A binder for this site on a Butyrivibrio sigma-70 family RNA polymerase sigma factor faces a mixed chemical problem. The surface is mostly helical, with hydrophobic side chains set among lysines and arginines, so a partner has to cover the nonpolar patches while accommodating the charges beside them. All structures and binding effects here are computed estimates, which only experiments could confirm.

The target sequence is: MSDARSIVKIYAEAEDFKRIDIIFEHFDNFIRLVEMFEEGLRDTLKEEKLYNKRNERGDIGIRVQTSGCSDPTGNSAAGNIDLLNDMRIGSIVNALKGADEDLDHRIEIETLRIMRSDYFAIIKAIEHLRPRQRAELTDALNGTRDISTIADDSNSGYEATKHRLNRNRSKVRKLAIVYMREDRRKGA

The starting design, a 68-residue minibinder, is: SDEEADAFLDLLKESGGVSAFVAAFDESNAIDDDEEARKAAFDVLKTKVKSWTDDDIQLAVNFLLSDD

Backbone model:
Amino acid sequence: MSDARSIVKIYAEAEDFKRIDIIFEHFDNFIRLVEMFEEGLRDTLKEEKLYNKRNERGDIGIRVQTSGCSDPTGNSAAGNIDLLNDMRIGSIVNALKGADEDLDHRIEIETLRIMRSDYFAIIKAIEHLRPRQRAELTDALNGTRDISTIADDSNSGYEATKHRLNRNRSKVRKLAIVYMREDRRKGA
Amino acid sequence: SDEEADAFLDLLKESGGVSAFVAAFDESNAIDDDEEARKAAFDVLKTKVKSWTDDDIQLAVNFLLSDD
Repeated sequence: MSDARSIVKIYAEAEDFKRIDIIFEHFDNFIRLVEMFEEGLRDTLKEEKLYNKRNERGDIGIRVQTSGCSDPTGNSAAGNIDLLNDMRIGSIVNALKGADEDLDHRIEIETLRIMRSDYFAIIKAIEHLRPRQRAELTDALNGTRDISTIADDSNSGYEATKHRLNRNRSKVRKLAIVYMREDRRKGA
Repeated sequence: SDEEADAFLDLLKESGGVSAFVAAFDESNAIDDDEEARKAAFDVLKTKVKSWTDDDIQLAVNFLLSDD
């Protein structure tokens, strides 16, 4: 089928160990990816809310005898910060109010919250490594040092360094899944 | 395996043992020798989670320190 499945949808369907591997694969920019999808969804929701509101009013016309300055605050369209905050940590029901009735929107918001929580669970797990292990793994994940450079810096063979990195990656995966499951009791 | 991970994670939830598991990680991660690391993790868990049997503790140590 389509290759256009978003990383958010792939993440939503992935098991926990696969989710960790997705984060590792995108380690240097994962939070930026989450933020980009949050902002894109916010803009989609704003457009849907505006369209739906216009359709409710369009058939009635404007009988503005006494609009009576009880008009909506001029800040409803400026609610970008409020909408984004609702999506990230606030009320999903409030974030979706007035937008299209689309189950995918709720799933996307919930998944984005999980993606952010899981990333910080992995950061917590990495922080438990000893300083050299942490620096080497972080650099390998970010791509700032390759295995050969890490090996030279540590006076180690290439294969020994590769095995050490794989072992430390595995340890982080095991600790991270514990943190990820502990943190998910919040509904995202 | 996923079944082993689920079994361990169920055990961990049941006992409230997350902080004990983290302590076992920290203690074993300070030790390079695999046999010594496994014993250190075992001893930490045995001390901190009195409700676990030795088999439960071994399951946790195997999860923590197995390669994949």

The binder's first helix lies against target F17, I177, V178 and R181. Its second helix runs from target E182 and Y179 past L175 to H128 and Q133, while its fourth helix and tail meet the region around target K174. Each round tests a substitution in the template, meaning the best design so far, which is initially the starting design.

The first round tests L9Q in helix 1, where the leucine rests against target I177 and R181. With this substitution, predicted affinity holds steady. The glutamine keeps R181 but loses I177, while elsewhere binder D2 hydrogen-bonds to the backbone of target D16 and F17, and binder K13 reaches target R185. These gains may offset the lost hydrophobic contact. The template keeps L9.

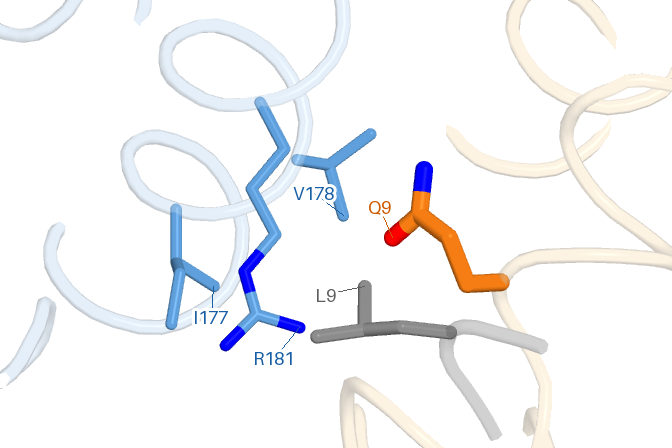
L9Q beside target I177, V178 and R181, with the old side chain gray, the new one orange and target residues blue, as in all the close-ups. Throughout, dashed lines are the polar contacts of just the one model drawn; the text counts only contacts that most of the models share.

V18K changes a helix 2 valine that sits against target V178 and E182. Relative to the template, it is likely detrimental to binding. The lysine forms a salt bridge with E182 and touches target Y179, but leaves V178. Binder V22 also loses Y179, and the hydrogen bonds further along the helix rearrange. An exposed ion pair probably repays too little for the lost nonpolar fit, and V18 stays.

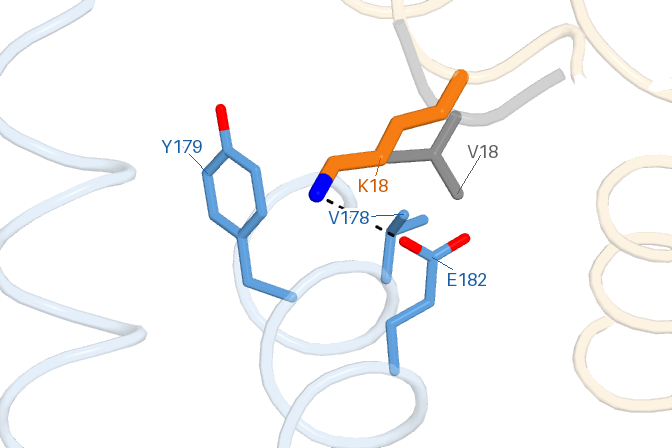
V18K with target V178, Y179 and E182.

Further along helix 2, F25E replaces a ring nestled among target H128, K171 and L175. The variant's predicted affinity drops sharply. No reliable bound arrangement emerges, so the glutamate's contacts cannot be described. The phenylalanine plausibly anchors this helix, and a carboxylate would be costly to bury against a leucine, even with a lysine nearby. F25 is retained.

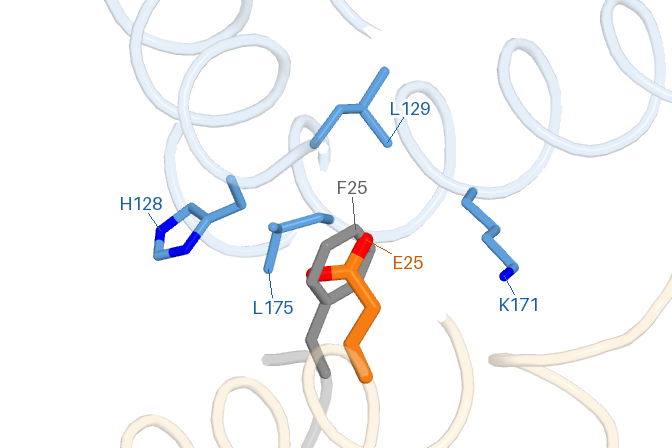
F25E with target H128, L129, K171 and L175.

In helix 4, L65M alters a leucine that only grazes target K171. The mutant shows enhanced binding in the model. The methionine itself has no lasting contact with the target. Elsewhere, binder D34 gains a salt bridge to target R167, while binder D6 loses its bridge to target R181 and binder F63 its backbone hydrogen bond to target K174. These shifts do not clearly explain the gain. The L65M design becomes the template.

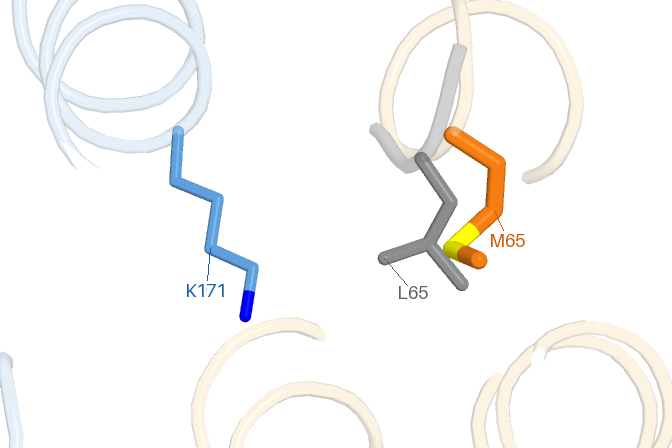
L65M near target K171.

F63Y adds a hydroxyl to a helix 4 ring that lies against target F17, K174 and I177. It leaves an equally good predicted binder. The tyrosine stays against K174 and hydrogen-bonds to its backbone, though the F17 and I177 contacts drop away. Binder N29 also gains a backbone hydrogen bond to target R130. Keeping an aromatic ring along the lysine may be what matters most. The template keeps F63.

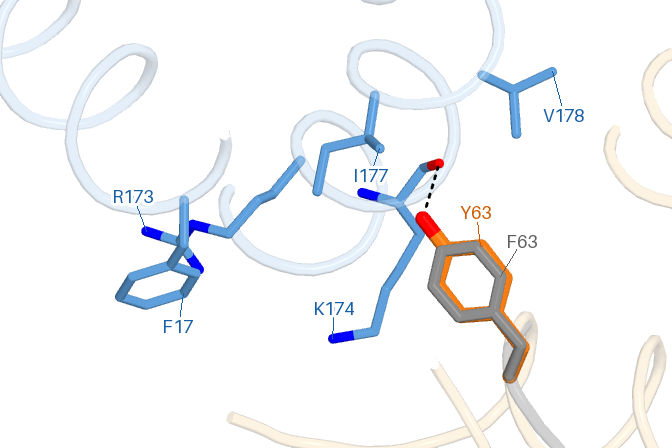
F63Y with target F17, R173, K174, I177 and V178.

D68E lengthens the binder's C-terminal aspartate, which hydrogen-bonds to target S170 and forms salt bridges with target R173 and K174. Through this change, predicted affinity falls. The glutamate makes only backbone hydrogen bonds, to S170 and R173, although binder F63 regains its backbone bond to K174. Since the charge is unchanged, the extra methylene probably spoils the fit of the tail. D68 stays.

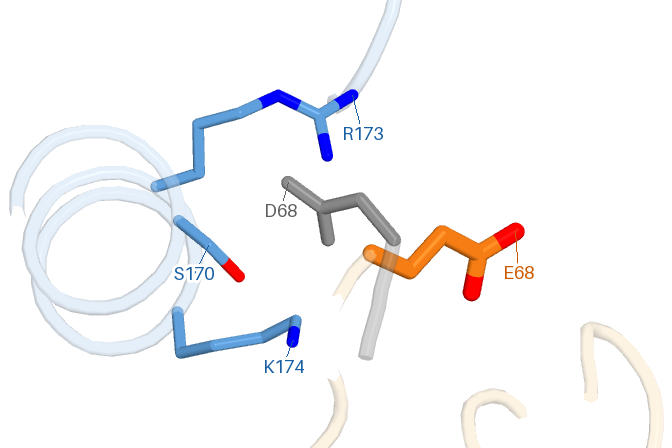
D68E with target S170, R173 and K174.

Back in helix 1, F8L shrinks a side chain that just brushes target V178. The substitution is likely neutral for binding. Leucine makes the same marginal contact. Binder D6 recovers its salt bridge to target R181, but binder L9 loses target I177, and binder D2 approaches the like-charged target E15. The ring appears to contribute little directly to the interface, and the template is unchanged.

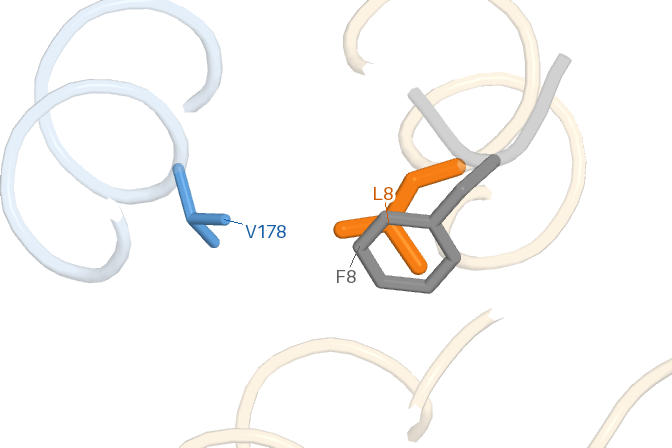
F8L near target V178.

V44T places a hydroxyl in helix 3, on a residue with no persistent target contact. The variant's computed affinity is maintained. Threonine likewise stays clear of the target, and its similar branched shape presumably disturbs the binder little. The substitution is not carried forward.

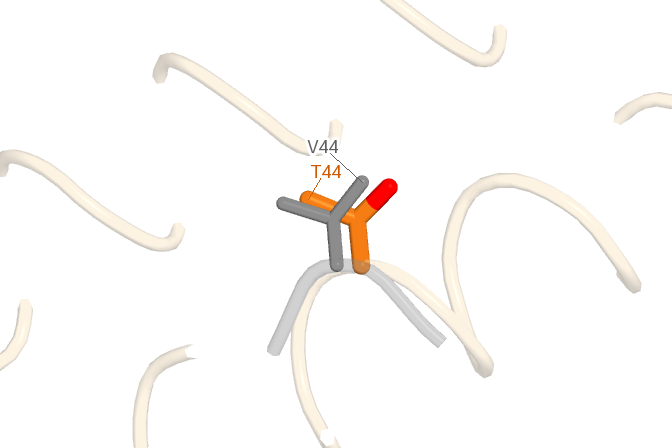
V44T, with no target residue close enough to be drawn.

A30L enlarges a helix 2 alanine that lightly touches target R130. Modelled binding is diminished in this mutant. The leucine gets no better hold on R130, and neighboring binder N29 loses its hydrogen bond to target Q133. Among other shifts, binder F25 gains target L129 and binder D6 pairs with target R181. The added bulk may nudge the helix away from its polar partner, so A30 remains.

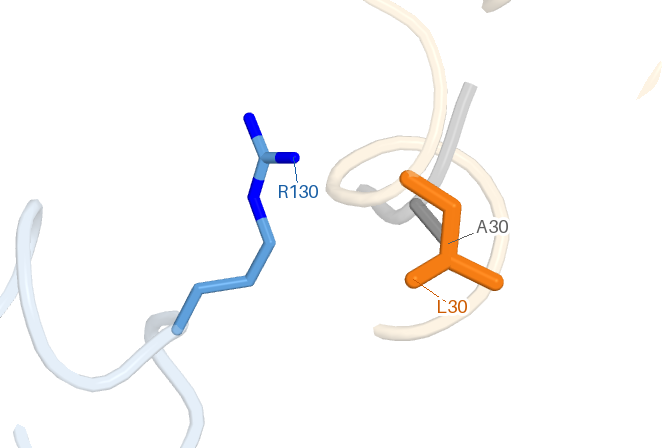
A30L near target R130.

K13M replaces a helix 1 lysine that has only a glancing contact with target R185. It makes the design a stronger predicted binder. The methionine settles against target V178, R181, E182 and R185, and the salt bridge from binder D6 to R181 returns. A flexible, uncharged chain can probably cover the valine and the aliphatic stems of the charged residues, without the repulsion a lysine would meet between arginines. The template now carries L65M+K13M.

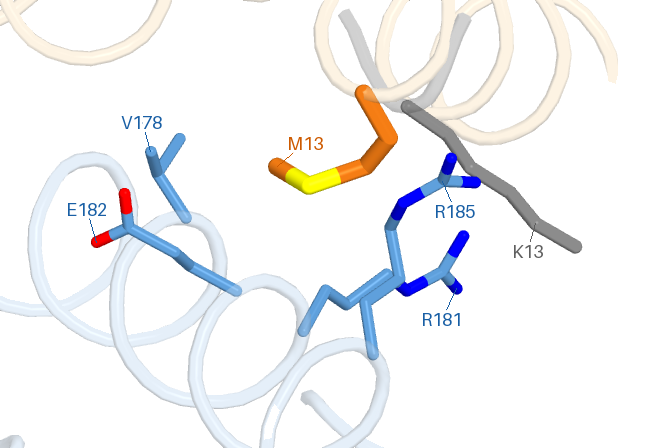
K13M with target V178, R181, E182 and R185.

F63K returns to the helix 4 ring, which in this template contacts target F17 and K174. With lysine there, predicted affinity falls. The new side chain scarcely reaches K174 and loses F17, and binder S66 gives up a hydrogen bond to K174. Removing the flat aromatic face while placing a positive charge beside a target lysine is the likely cause. F63 is kept.

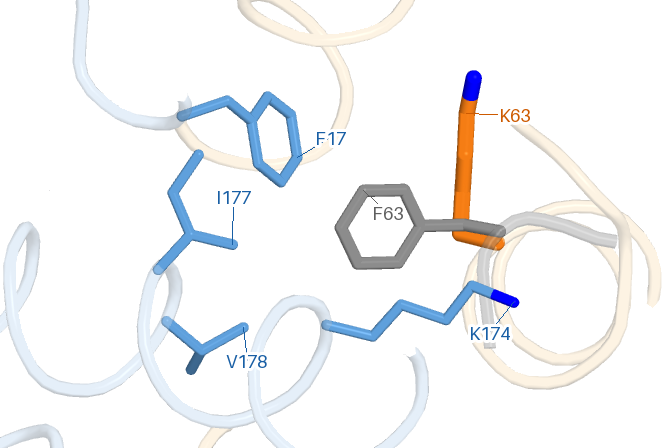
F63K with target F17, K174, I177 and V178.

D68N neutralizes the side chain of the terminal aspartate, which by now only skims target S170. Relative to the template, it is expected to be neutral for binding. The asparagine makes backbone hydrogen bonds to target R173 and K174, and binder D67 adds one to S170. Set beside D68E, this suggests that length matters more than charge here, although the two were tested on different templates. D68 remains.

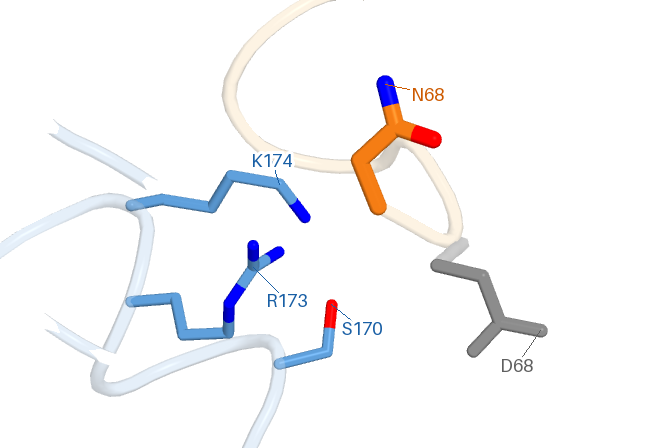
D68N with target S170, R173 and K174.

D6E extends the helix 1 aspartate that forms a salt bridge with target R181. The variant's predicted affinity is maintained. Glutamate makes the same bridge, probably because the long, flexible arginine can meet a carboxylate at either reach. The template keeps D6.

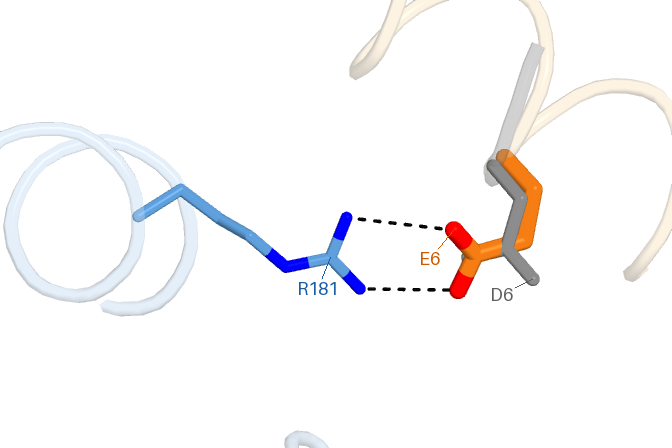
D6E with target R181.

E14D shortens a helix 1 glutamate at the fringe of target R185. Computed binding is preserved in the mutant. The aspartate forms a salt bridge with R185, but an ion pair at the rim competes with water, which may be why it brings no clear benefit. E14 stays.

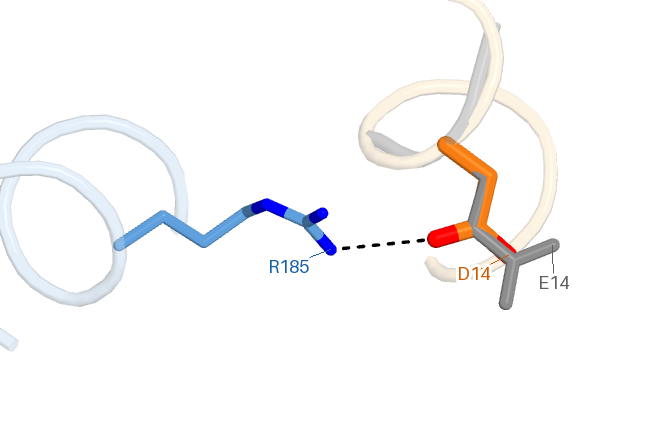
E14D with target R185.

F63M offers a flexible hydrophobic chain in place of the ring lying against target F17 and K174. It leaves a weaker predicted binder. The methionine makes a backbone hydrogen bond to K174 but loses the close side-chain fit to both residues. New contacts from binder L9 to target V178 and binder M13 to target R185 do not compensate. With tyrosine tolerated and both lysine and methionine disfavored, this position seems to need an aromatic ring, and F63 is retained.

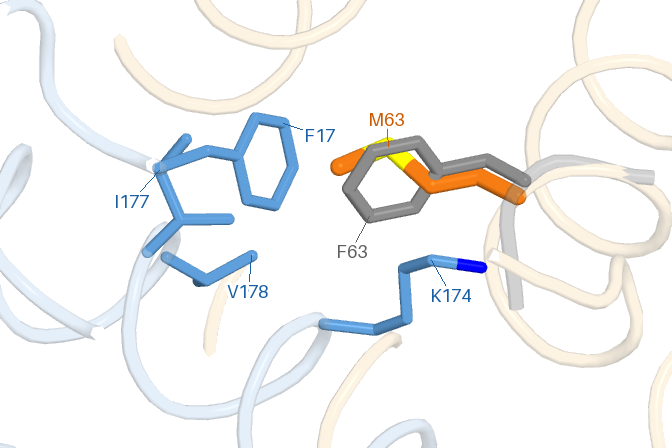
F63M with target F17, K174, I177 and V178.

K39Q removes a positive charge from helix 3, at a position with no regular target contact. Through this substitution, predicted affinity holds steady. Glutamine also stays off the target, so this charge probably lies too far from the interface to matter. The template is unchanged.

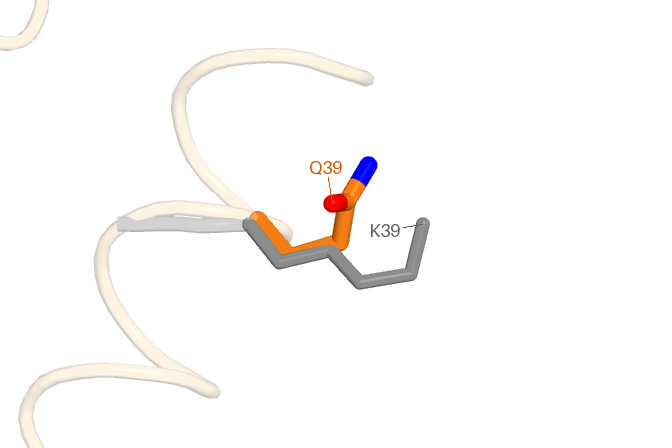
K39Q, with no target residue close enough to be drawn.

V18I adds a carbon to the helix 2 valine resting on target V178 and E182. It is likely neutral for binding. Isoleucine keeps the same partners, including the V178 contact that lysine lost, which suggests that either branched hydrophobic side chain serves here. The template keeps V18.

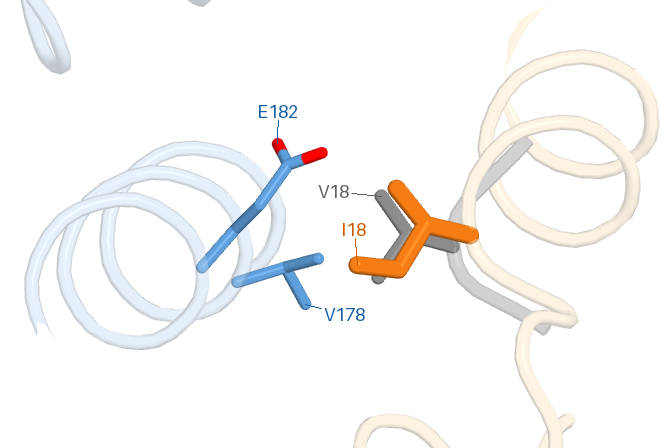
V18I with target V178 and E182.

The best design overall is L65M+K13M. Its predicted binding is far better than that of the starting design, and its interface is modelled with confidence.

Its sequence is: SDEEADAFLDLLMESGGVSAFVAAFDESNAIDDDEEARKAAFDVLKTKVKSWTDDDIQLAVNFLMSDD

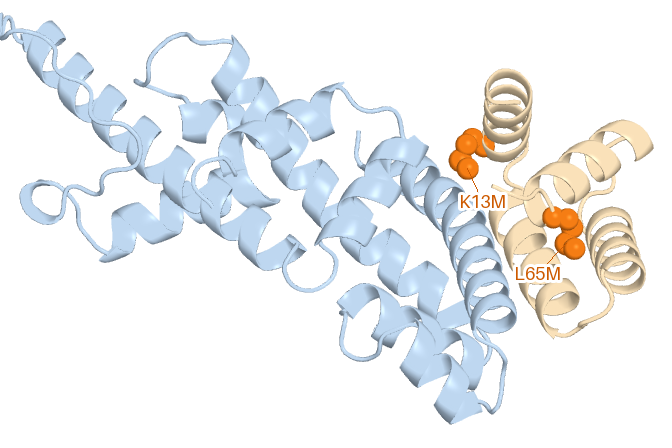
The whole final complex, with the target pale blue, the binder pale orange and the side chains that differ from the start shown as orange spheres.

The predictions favor a binder that covers the target's L175 to V178 stretch with nonpolar side chains and keeps its polar groups around the edge. Binder F25, set among target H128, K171 and L175, appears central. Position 63 favors an aromatic ring against target K174, position 18 a valine or isoleucine against target V178, and position 13 a methionine spanning target V178, R181, E182 and R185. Binder L9, L12, F21 and V22 complete this face, although position 9 tolerates glutamine and the others were not varied. Methionine is also favored over leucine at 65, for reasons the contacts leave unclear.

Around that core, the model pairs an acid at binder position 6 with target R181, binder D26 with target H128, binder N29 with target Q133 and K171, binder D32 with target R130, and binder S66 with target S170 and K174. The predictions argue against an acid at 25, lysine at 18, a nonaromatic chain at 63, leucine's bulk at 30 and the longer glutamate at 68. New salt bridges at the rim bring no clear gain in these rounds, so the predictions favor filling out the nonpolar contact around target V178 while preserving the aromatic residues at binder positions 25 and 63.